The target was a DUF2524 domain-containing protein from Bacillaceae: MATRQSVENCLQQCEEVLRIASDEYTQGAKQEHYNDESYIEAQGLLQTAANEIETLVASGNLQQREQLKLMRNQIQQMQHNMIVLNR

The starting antibody Fv, numbered sequentially along each chain, was: VH: QVQLVESGGGSVQPGRSLRLSCEASGFTFSDYDMHWVRQPPGKGLEWVSSISSTRGITAYADSVKGRFTISRDNARNSLYLQMNSLRLEDTAFYYCAKLPFGGPPSDEEASYWGQGTLVTVSS VL: QSVLTQPPSASGTPGQRVTISCSGSSSDFGVARFYWYQQLPGTAPKLLIYRNNKRPSGVPDRFSGSRSGTSASLAISGLRSEDEADYYCAARIPFSDNPTVFGTGTKVTVL

Backbone model:
Amino acid sequence: MATRQSVENCLQQCEEVLRIASDEYTQGAKQEHYNDESYIEAQGLLQTAANEIETLVASGNLQQREQLKLMRNQIQQMQHNMIVLNR
Amino acid sequence: QVQLVESGGGSVQPGRSLRLSCEASGFTFSDYDMHWVRQPPGKGLEWVSSISSTRGITAYADSVKGRFTISRDNARNSLYLQMNSLRLEDTAFYYCAKLPFGGPPSDEEASYWGQGTLVTVSS
Amino acid sequence: QSVLTQPPSASGTPGQRVTISCSGSSSDFGVARFYWYQQLPGTAPKLLIYRNNKRPSGVPDRFSGSRSGTSASLAISGLRSEDEADYYCAARIPFSDNPTVFGTGTKVTVL
């Protein structure tokens, strides 16, 4: 069973990861100050966040699962955006 | 002008309690995770505790877990540290800090620290 | 317990390049992000580097940060007497009960 604090901590840190990734995505879209290393690191953080969500989503109550699934969608959308931009 | 002002430090015997306060101004306090960081005189920095801006998530260093409690009052722009069961090794300057994470992206490159308040635990 | 280890001291003459290492275990710091702080005597720490290698506005470009694996490095090129200070790395560890760790600290002396 996921604890309340473990789920809330996961969601809070996913929000931080999304902010980092959004910053790298925005810099990549402008092609100013592009840094492949930082972009790749942000993609790694997104994957770590996705993995953490999956460890928690199966054992959450209804409200927790809904919050985690919403966050998962946001993480997956950013992962997609960053892959498409890099084409 | 950003300002963080700590208070509540002092000298106490082991096993006693102290409560530290930090008053913030010059930034939107409620937007940021806040931290306590301590530094024993002549020694290095040690992270003590944090409280998130949203969701009320607290975290504690292992050395203080169960003895210290962090809290905040966003309406008063205030951060607190309740320190119970104080030990000799808790002697340090205690800083209130905004660190460069856990807040809006526009302020990610900013870090704000107070002047520190001295806590001395001695027999 | 997560530890970031730095050399206790480093030194150089004016104009030289000084580097400071910051090392942690792969199990604790594999996905961590690194920060660097300067602490002049009698003052609170000042941020020099955020998110591994980025510089805040107002920090001279002679300060640079890098990351390799679970290790971080701060380089000070063109060493100046005002750079004499204590330097701390710090790590933000995602999805951890102890998300923030400071390094052991390095005293830089300008000879």

None of these binders was made or tested, and every structure and binding effect is a prediction.

The first candidate changed heavy-chain proline 105 to glutamate, and predicted binding appeared greatly diminished. This CDR-H3 proline had rested against target Arg19, whereas the variant could not be placed reliably. Losing the rigid ring, or adding negative charge near target Asp23, may have been responsible. The starting design remained the reference, the best design so far.

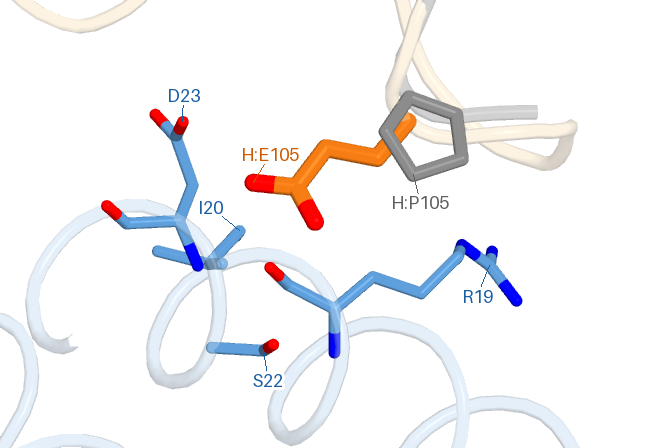
Heavy-chain proline 105 (gray) to glutamate (orange), overlaid on the earlier pose, with target Arg19, Ile20, Ser22 and Asp23 in blue. Here and below, any dashes link polar atoms that lie close in one sampled model; the description keeps to bonds found in a majority of the models.

The light-chain lysine 54 to serine variant underperformed the reference in modelled binding. The CDR-L2 lysine had formed a salt bridge with target Glu24, which a short, neutral serine cannot do. That loss may explain why no dependable binding arrangement emerged.

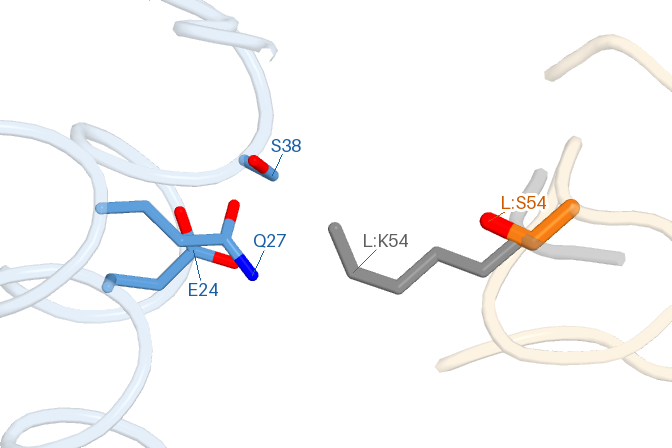
Light-chain lysine 54 to serine, with target Glu24, Gln27 and Ser38.

With heavy-chain proline 104 changed to serine, the binder gained predicted affinity. The proline had made no lasting contact, and the serine only grazed target Arg19. So light a touch explained little, though removing the ring may have let CDR-H3 settle more comfortably. This candidate became the reference.

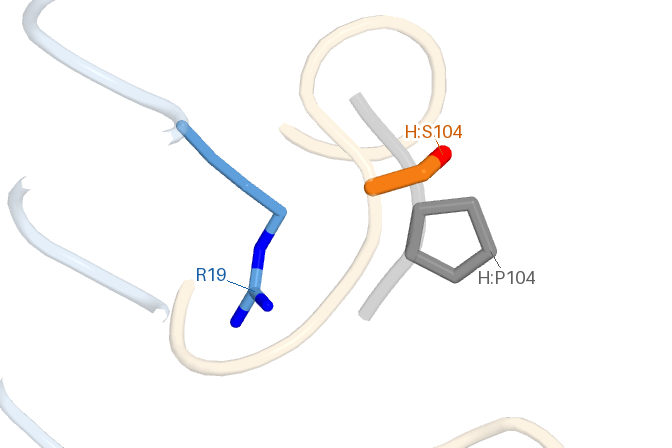
Heavy-chain proline 104 to serine, beside target Arg19.

For the binder carrying light-chain arginine 33 to lysine, computed association was strongly disfavored. In CDR-L1, the arginine had paired with target Glu16 and lain against target Ile20 and Leu45. Lysine kept the charge but gave no trustworthy pose, suggesting that positive charge alone was not enough here.

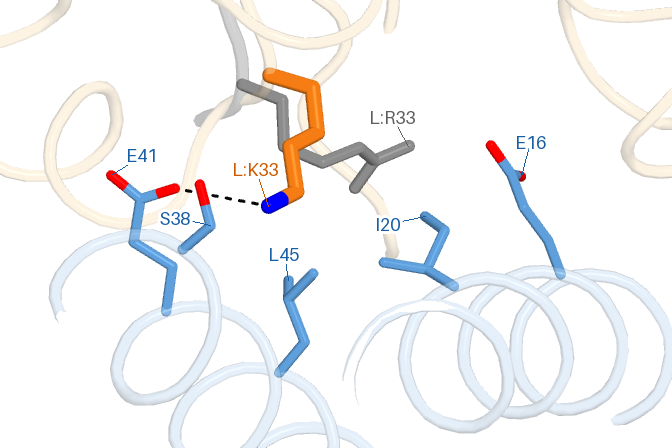
Light-chain arginine 33 to lysine, with target Glu16, Ile20, Glu41 and Leu45.

Following mutation of light-chain phenylalanine 95 to proline, predicted affinity decreased sharply. The CDR-L3 phenylalanine had nestled among target Cys10, Gln13, Cys14, Val17, Thr48, Ala49 and Glu52, with a backbone hydrogen bond to Gln13. The variant's placement was uncertain. Proline probably could not fill this space between helices, and it also constrains the backbone.

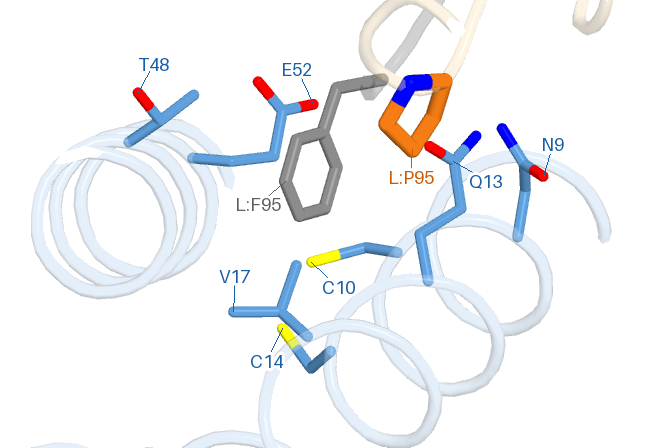
Light-chain phenylalanine 95 to proline, overlaid on the earlier pose, with target Cys10, Gln13, Cys14, Val17 and Thr48.

In the presence of light-chain arginine 92 to histidine, modelled binding appeared diminished. This CDR-L3 position traded a salt bridge with target Glu16 for a hydrogen bond to target Gln13. Histidine is shorter and mostly neutral, so its new bond probably did not repay the lost charge pair.

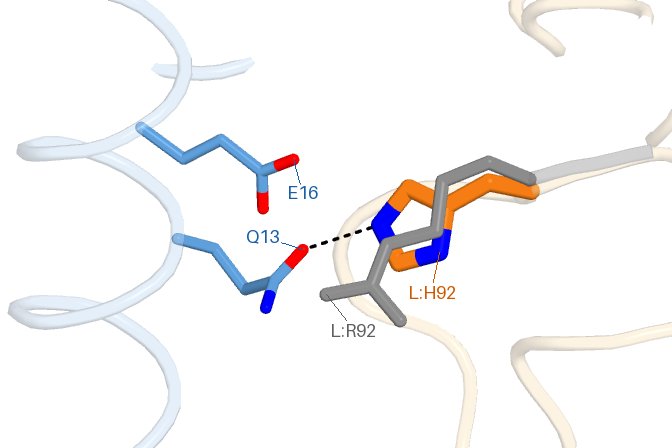
Light-chain arginine 92 to histidine, with target Gln13 and Glu16.

The heavy-chain phenylalanine 101 to tyrosine variant paralleled the reference in predicted binding. Either ring at this CDR-H3 position merely brushed target Glu16, and the added hydroxyl found no new partner on the target. The mutation was not kept.

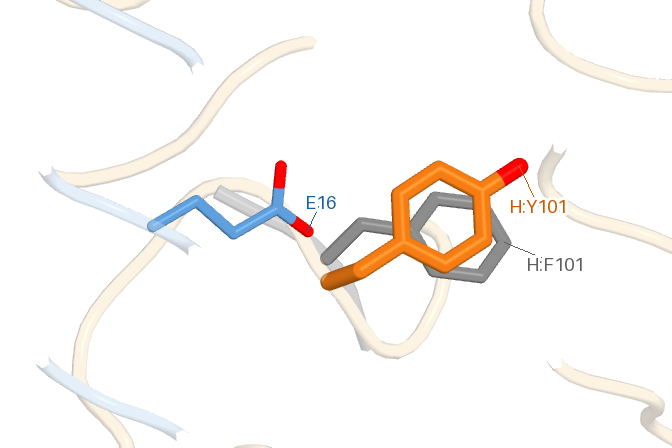
Heavy-chain phenylalanine 101 to tyrosine, beside target Glu16.

The light-chain phenylalanine 95 to glutamine variant lost much of its computed affinity. The ring's broad contact with the target helices gave way to a complex that could not be modelled with confidence. Glutamine does not restrict the backbone as proline does, which pointed to the missing hydrophobic ring as the shared problem.

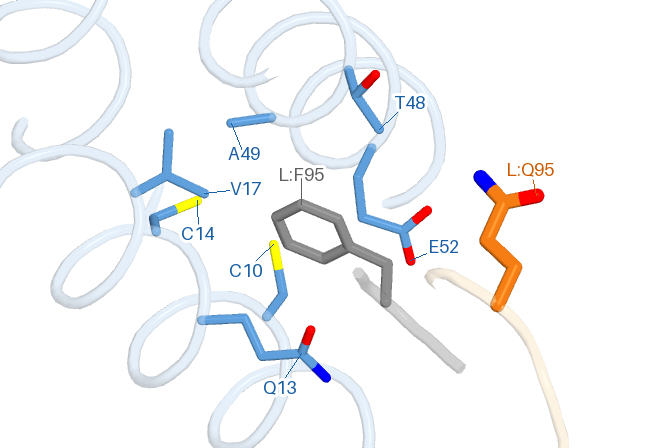
Light-chain phenylalanine 95 to glutamine, overlaid on the earlier pose, with target Cys10, Gln13, Val17, Thr48 and Ala49.

For the binder carrying light-chain arginine 33 to methionine, predicted association was on par with the reference. Methionine gave up the salt bridge to target Glu16 but still lay against target Ile20 and Leu45. Elsewhere, light-chain Val31 gained contact with target Thr48, while heavy-chain Arg55 lost target Leu11 and light-chain Pro94 lost target Leu45. A long nonpolar side chain apparently could compensate for the missing charge pair, but the reference kept its arginine.

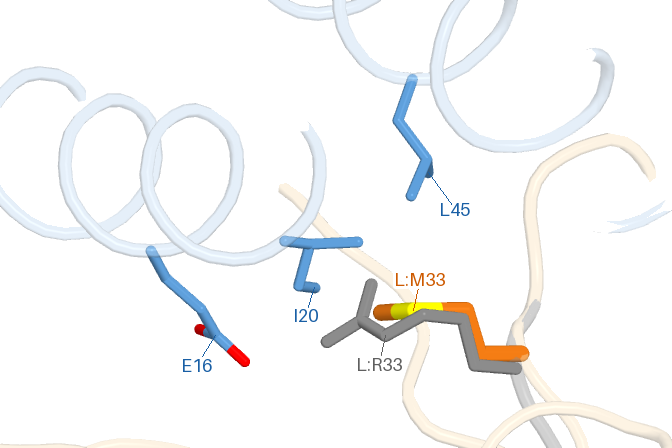
Light-chain arginine 33 to methionine, with target Glu16, Ile20 and Leu45.

Modelled affinity decreased following mutation of light-chain arginine 33 to valine. Valine retained contact with target Leu45 but reached neither Glu16 nor Ile20, and heavy-chain Pro105 came away from target Arg19. Set beside methionine, this suggested that a nonpolar residue here also needed length.

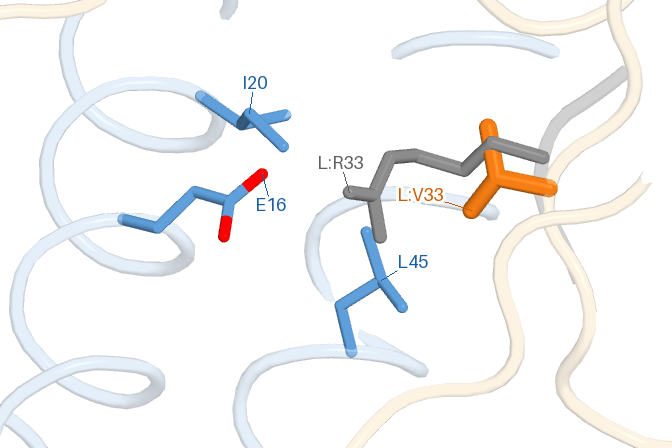
Light-chain arginine 33 to valine, with target Glu16, Ile20 and Leu45.

With heavy-chain phenylalanine 101 changed to methionine, predicted binding appeared unaffected. Methionine skimmed target Glu16 just as the ring had. Heavy-chain Pro105 lost contact with target Arg19, and light-chain Phe95 with target Val17, at no evident cost. Position 101 seemed tolerant, and the reference stood.

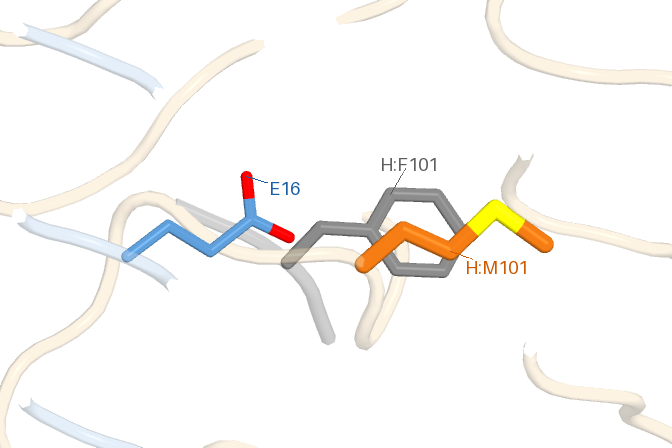
Heavy-chain phenylalanine 101 to methionine, beside target Glu16.

A candidate combining light-chain arginine 33 to histidine and light-chain arginine 51 to serine fell far short of the reference in computed binding. Arg51, in CDR-L2, had formed salt bridges with target Asp23 and Glu24, and both arginines had leaned on target Ile20. No reliable pose remained. Removing two long, positive side chains from an acidic surface was probably costly, though neither mutation could be blamed separately.

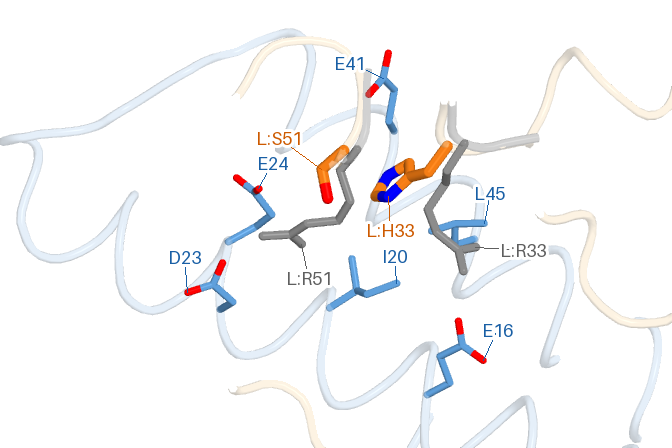
Light-chain arginine 33 to histidine and arginine 51 to serine, overlaid on the earlier pose, with target Glu16, Ile20, Asp23 and Glu24.

The light-chain phenylalanine 95 to histidine variant suffered a large loss of predicted affinity. Whereas phenylalanine had lodged between the target helices, histidine yielded no convincing arrangement. Its ring is aromatic but smaller and more polar, so the site seemed to need hydrophobic bulk.

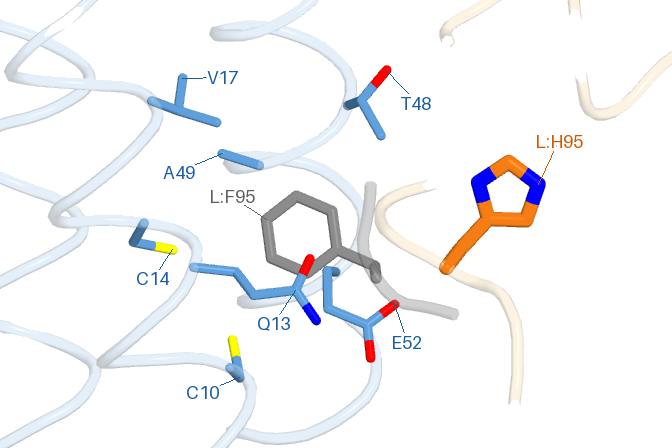
Light-chain phenylalanine 95 to histidine, overlaid on the earlier pose, with target Cys10, Cys14, Val17, Thr48 and Ala49.

For the binder carrying heavy-chain serine 104 to tyrosine and light-chain serine 96 to histidine, modelled association matched the reference. Tyrosine pressed against target Arg19, which serine had only grazed, while light-chain position 96 in CDR-L3 stayed at the fringe of target Gln13. Heavy-chain Pro105 gained contact with target Asp23, and light-chain Phe95 lost target Val17. These shifts may have cancelled out, and neither mutation was kept.

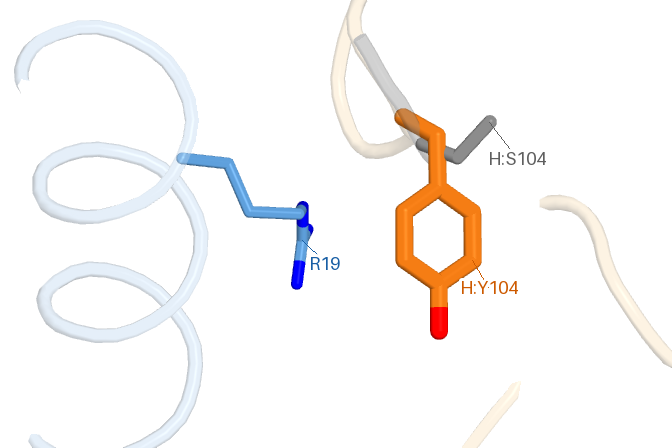
Heavy-chain serine 104 to tyrosine, beside target Arg19.

Predicted affinity increased following mutation of light-chain valine 31 to leucine. The CDR-L1 valine had hardly reached target Leu45, whereas leucine settled against target Gly44 and Thr48. Glycine leaves an opening on a helix surface, which the longer side chain plausibly covered. Although heavy-chain Pro105 lost contact with target Arg19, this candidate became the reference.

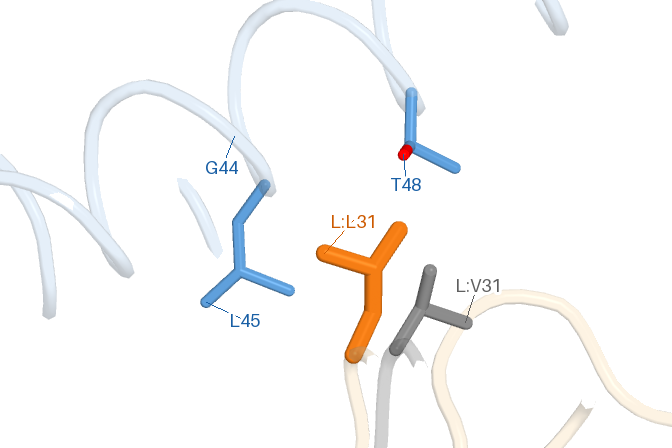
Light-chain valine 31 to leucine, with target Gly44, Leu45 and Thr48.

In the presence of heavy-chain serine 106 to glutamate and light-chain leucine 31 to histidine, computed binding appeared enhanced. Neither residue at position 106 in CDR-H3 held a steady target contact, and histidine replaced leucine's packing with faint contacts to target Gly44, Leu45 and Thr48. The contacts did not explain the gain, and neither mutation could be credited alone. Both were carried into the new reference.

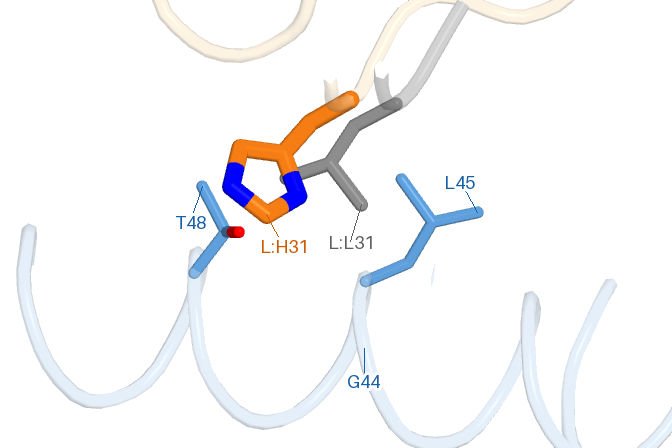
Light-chain leucine 31 to histidine, with target Gly44, Leu45 and Thr48.

A candidate with light-chain arginine 33 to lysine and light-chain asparagine 52 to alanine underperformed the reference in predicted binding. Lysine still touched target Ile20 and Leu45 but made no salt bridge to target Glu16, which now lay near the like-charged heavy-chain Asp33. Alanine removed a CDR-L2 hydrogen bond to target Glu41. Light-chain Arg67 also lost target Glu41, and light-chain Phe95 lost target Val17. Poorer pairing with the glutamates was a plausible cause, and both mutations were dropped.

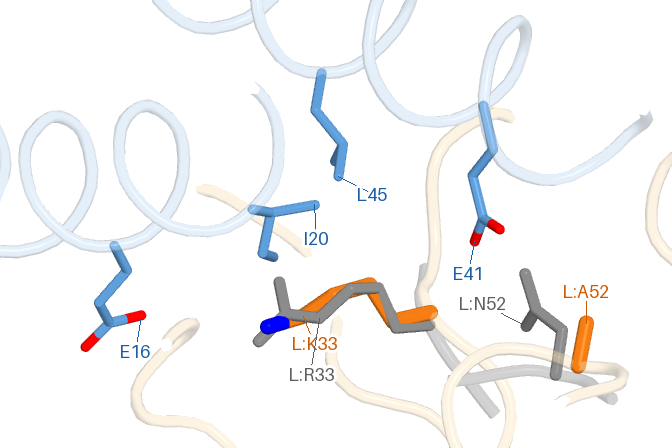
Light-chain arginine 33 to lysine and asparagine 52 to alanine, with target Glu16, Ile20, Glu41 and Leu45.

The best design overall carried heavy-chain proline 104 to serine, heavy-chain serine 106 to glutamate and light-chain valine 31 to histidine. It was predicted to bind far better than the starting design, with a confidently modelled interface. Its sequence was: VH: QVQLVESGGGSVQPGRSLRLSCEASGFTFSDYDMHWVRQPPGKGLEWVSSISSTRGITAYADSVKGRFTISRDNARNSLYLQMNSLRLEDTAFYYCAKLPFGGSPEDEEASYWGQGTLVTVSS VL: QSVLTQPPSASGTPGQRVTISCSGSSSDFGHARFYWYQQLPGTAPKLLIYRNNKRPSGVPDRFSGSRSGTSASLAISGLRSEDEADYYCAARIPFSDNPTVFGTGTKVTVL

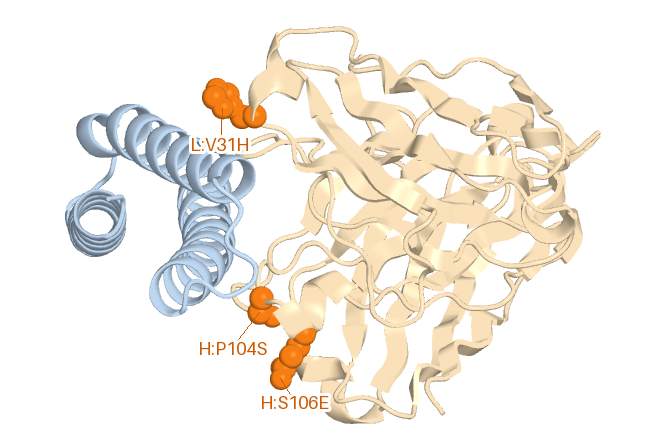
The final complex, with the target in pale blue, the binder in pale orange and the side chains that differ from the start as orange spheres.

Against this acidic, helical target, the predictions favored a hydrophobic anchor supported by positive charges. The anchor was light-chain Phe95, wedged between the helices. The charges came from light-chain Arg92 facing target Glu16, and light-chain Arg51 and Lys54 facing the target's Asp23 and Glu24 patch. Light-chain position 33 did best with arginine or methionine spanning target Ile20 and Leu45. Heavy-chain Thr54, Arg55, Ile57 and Thr58 in CDR-H2 engaged the target from Gln5 to Glu15, though they were never varied.

The predicted gains came from loop positions that began with little or no contact: serine at heavy-chain 104, leucine at light-chain 31, and then histidine there together with glutamate at heavy-chain 106. The predictions disfavored smaller or more polar residues at light-chain 95, lysine or valine at light-chain 33, glutamate in place of heavy-chain Pro105, and removal of the positive charge at light-chain 54 or 92.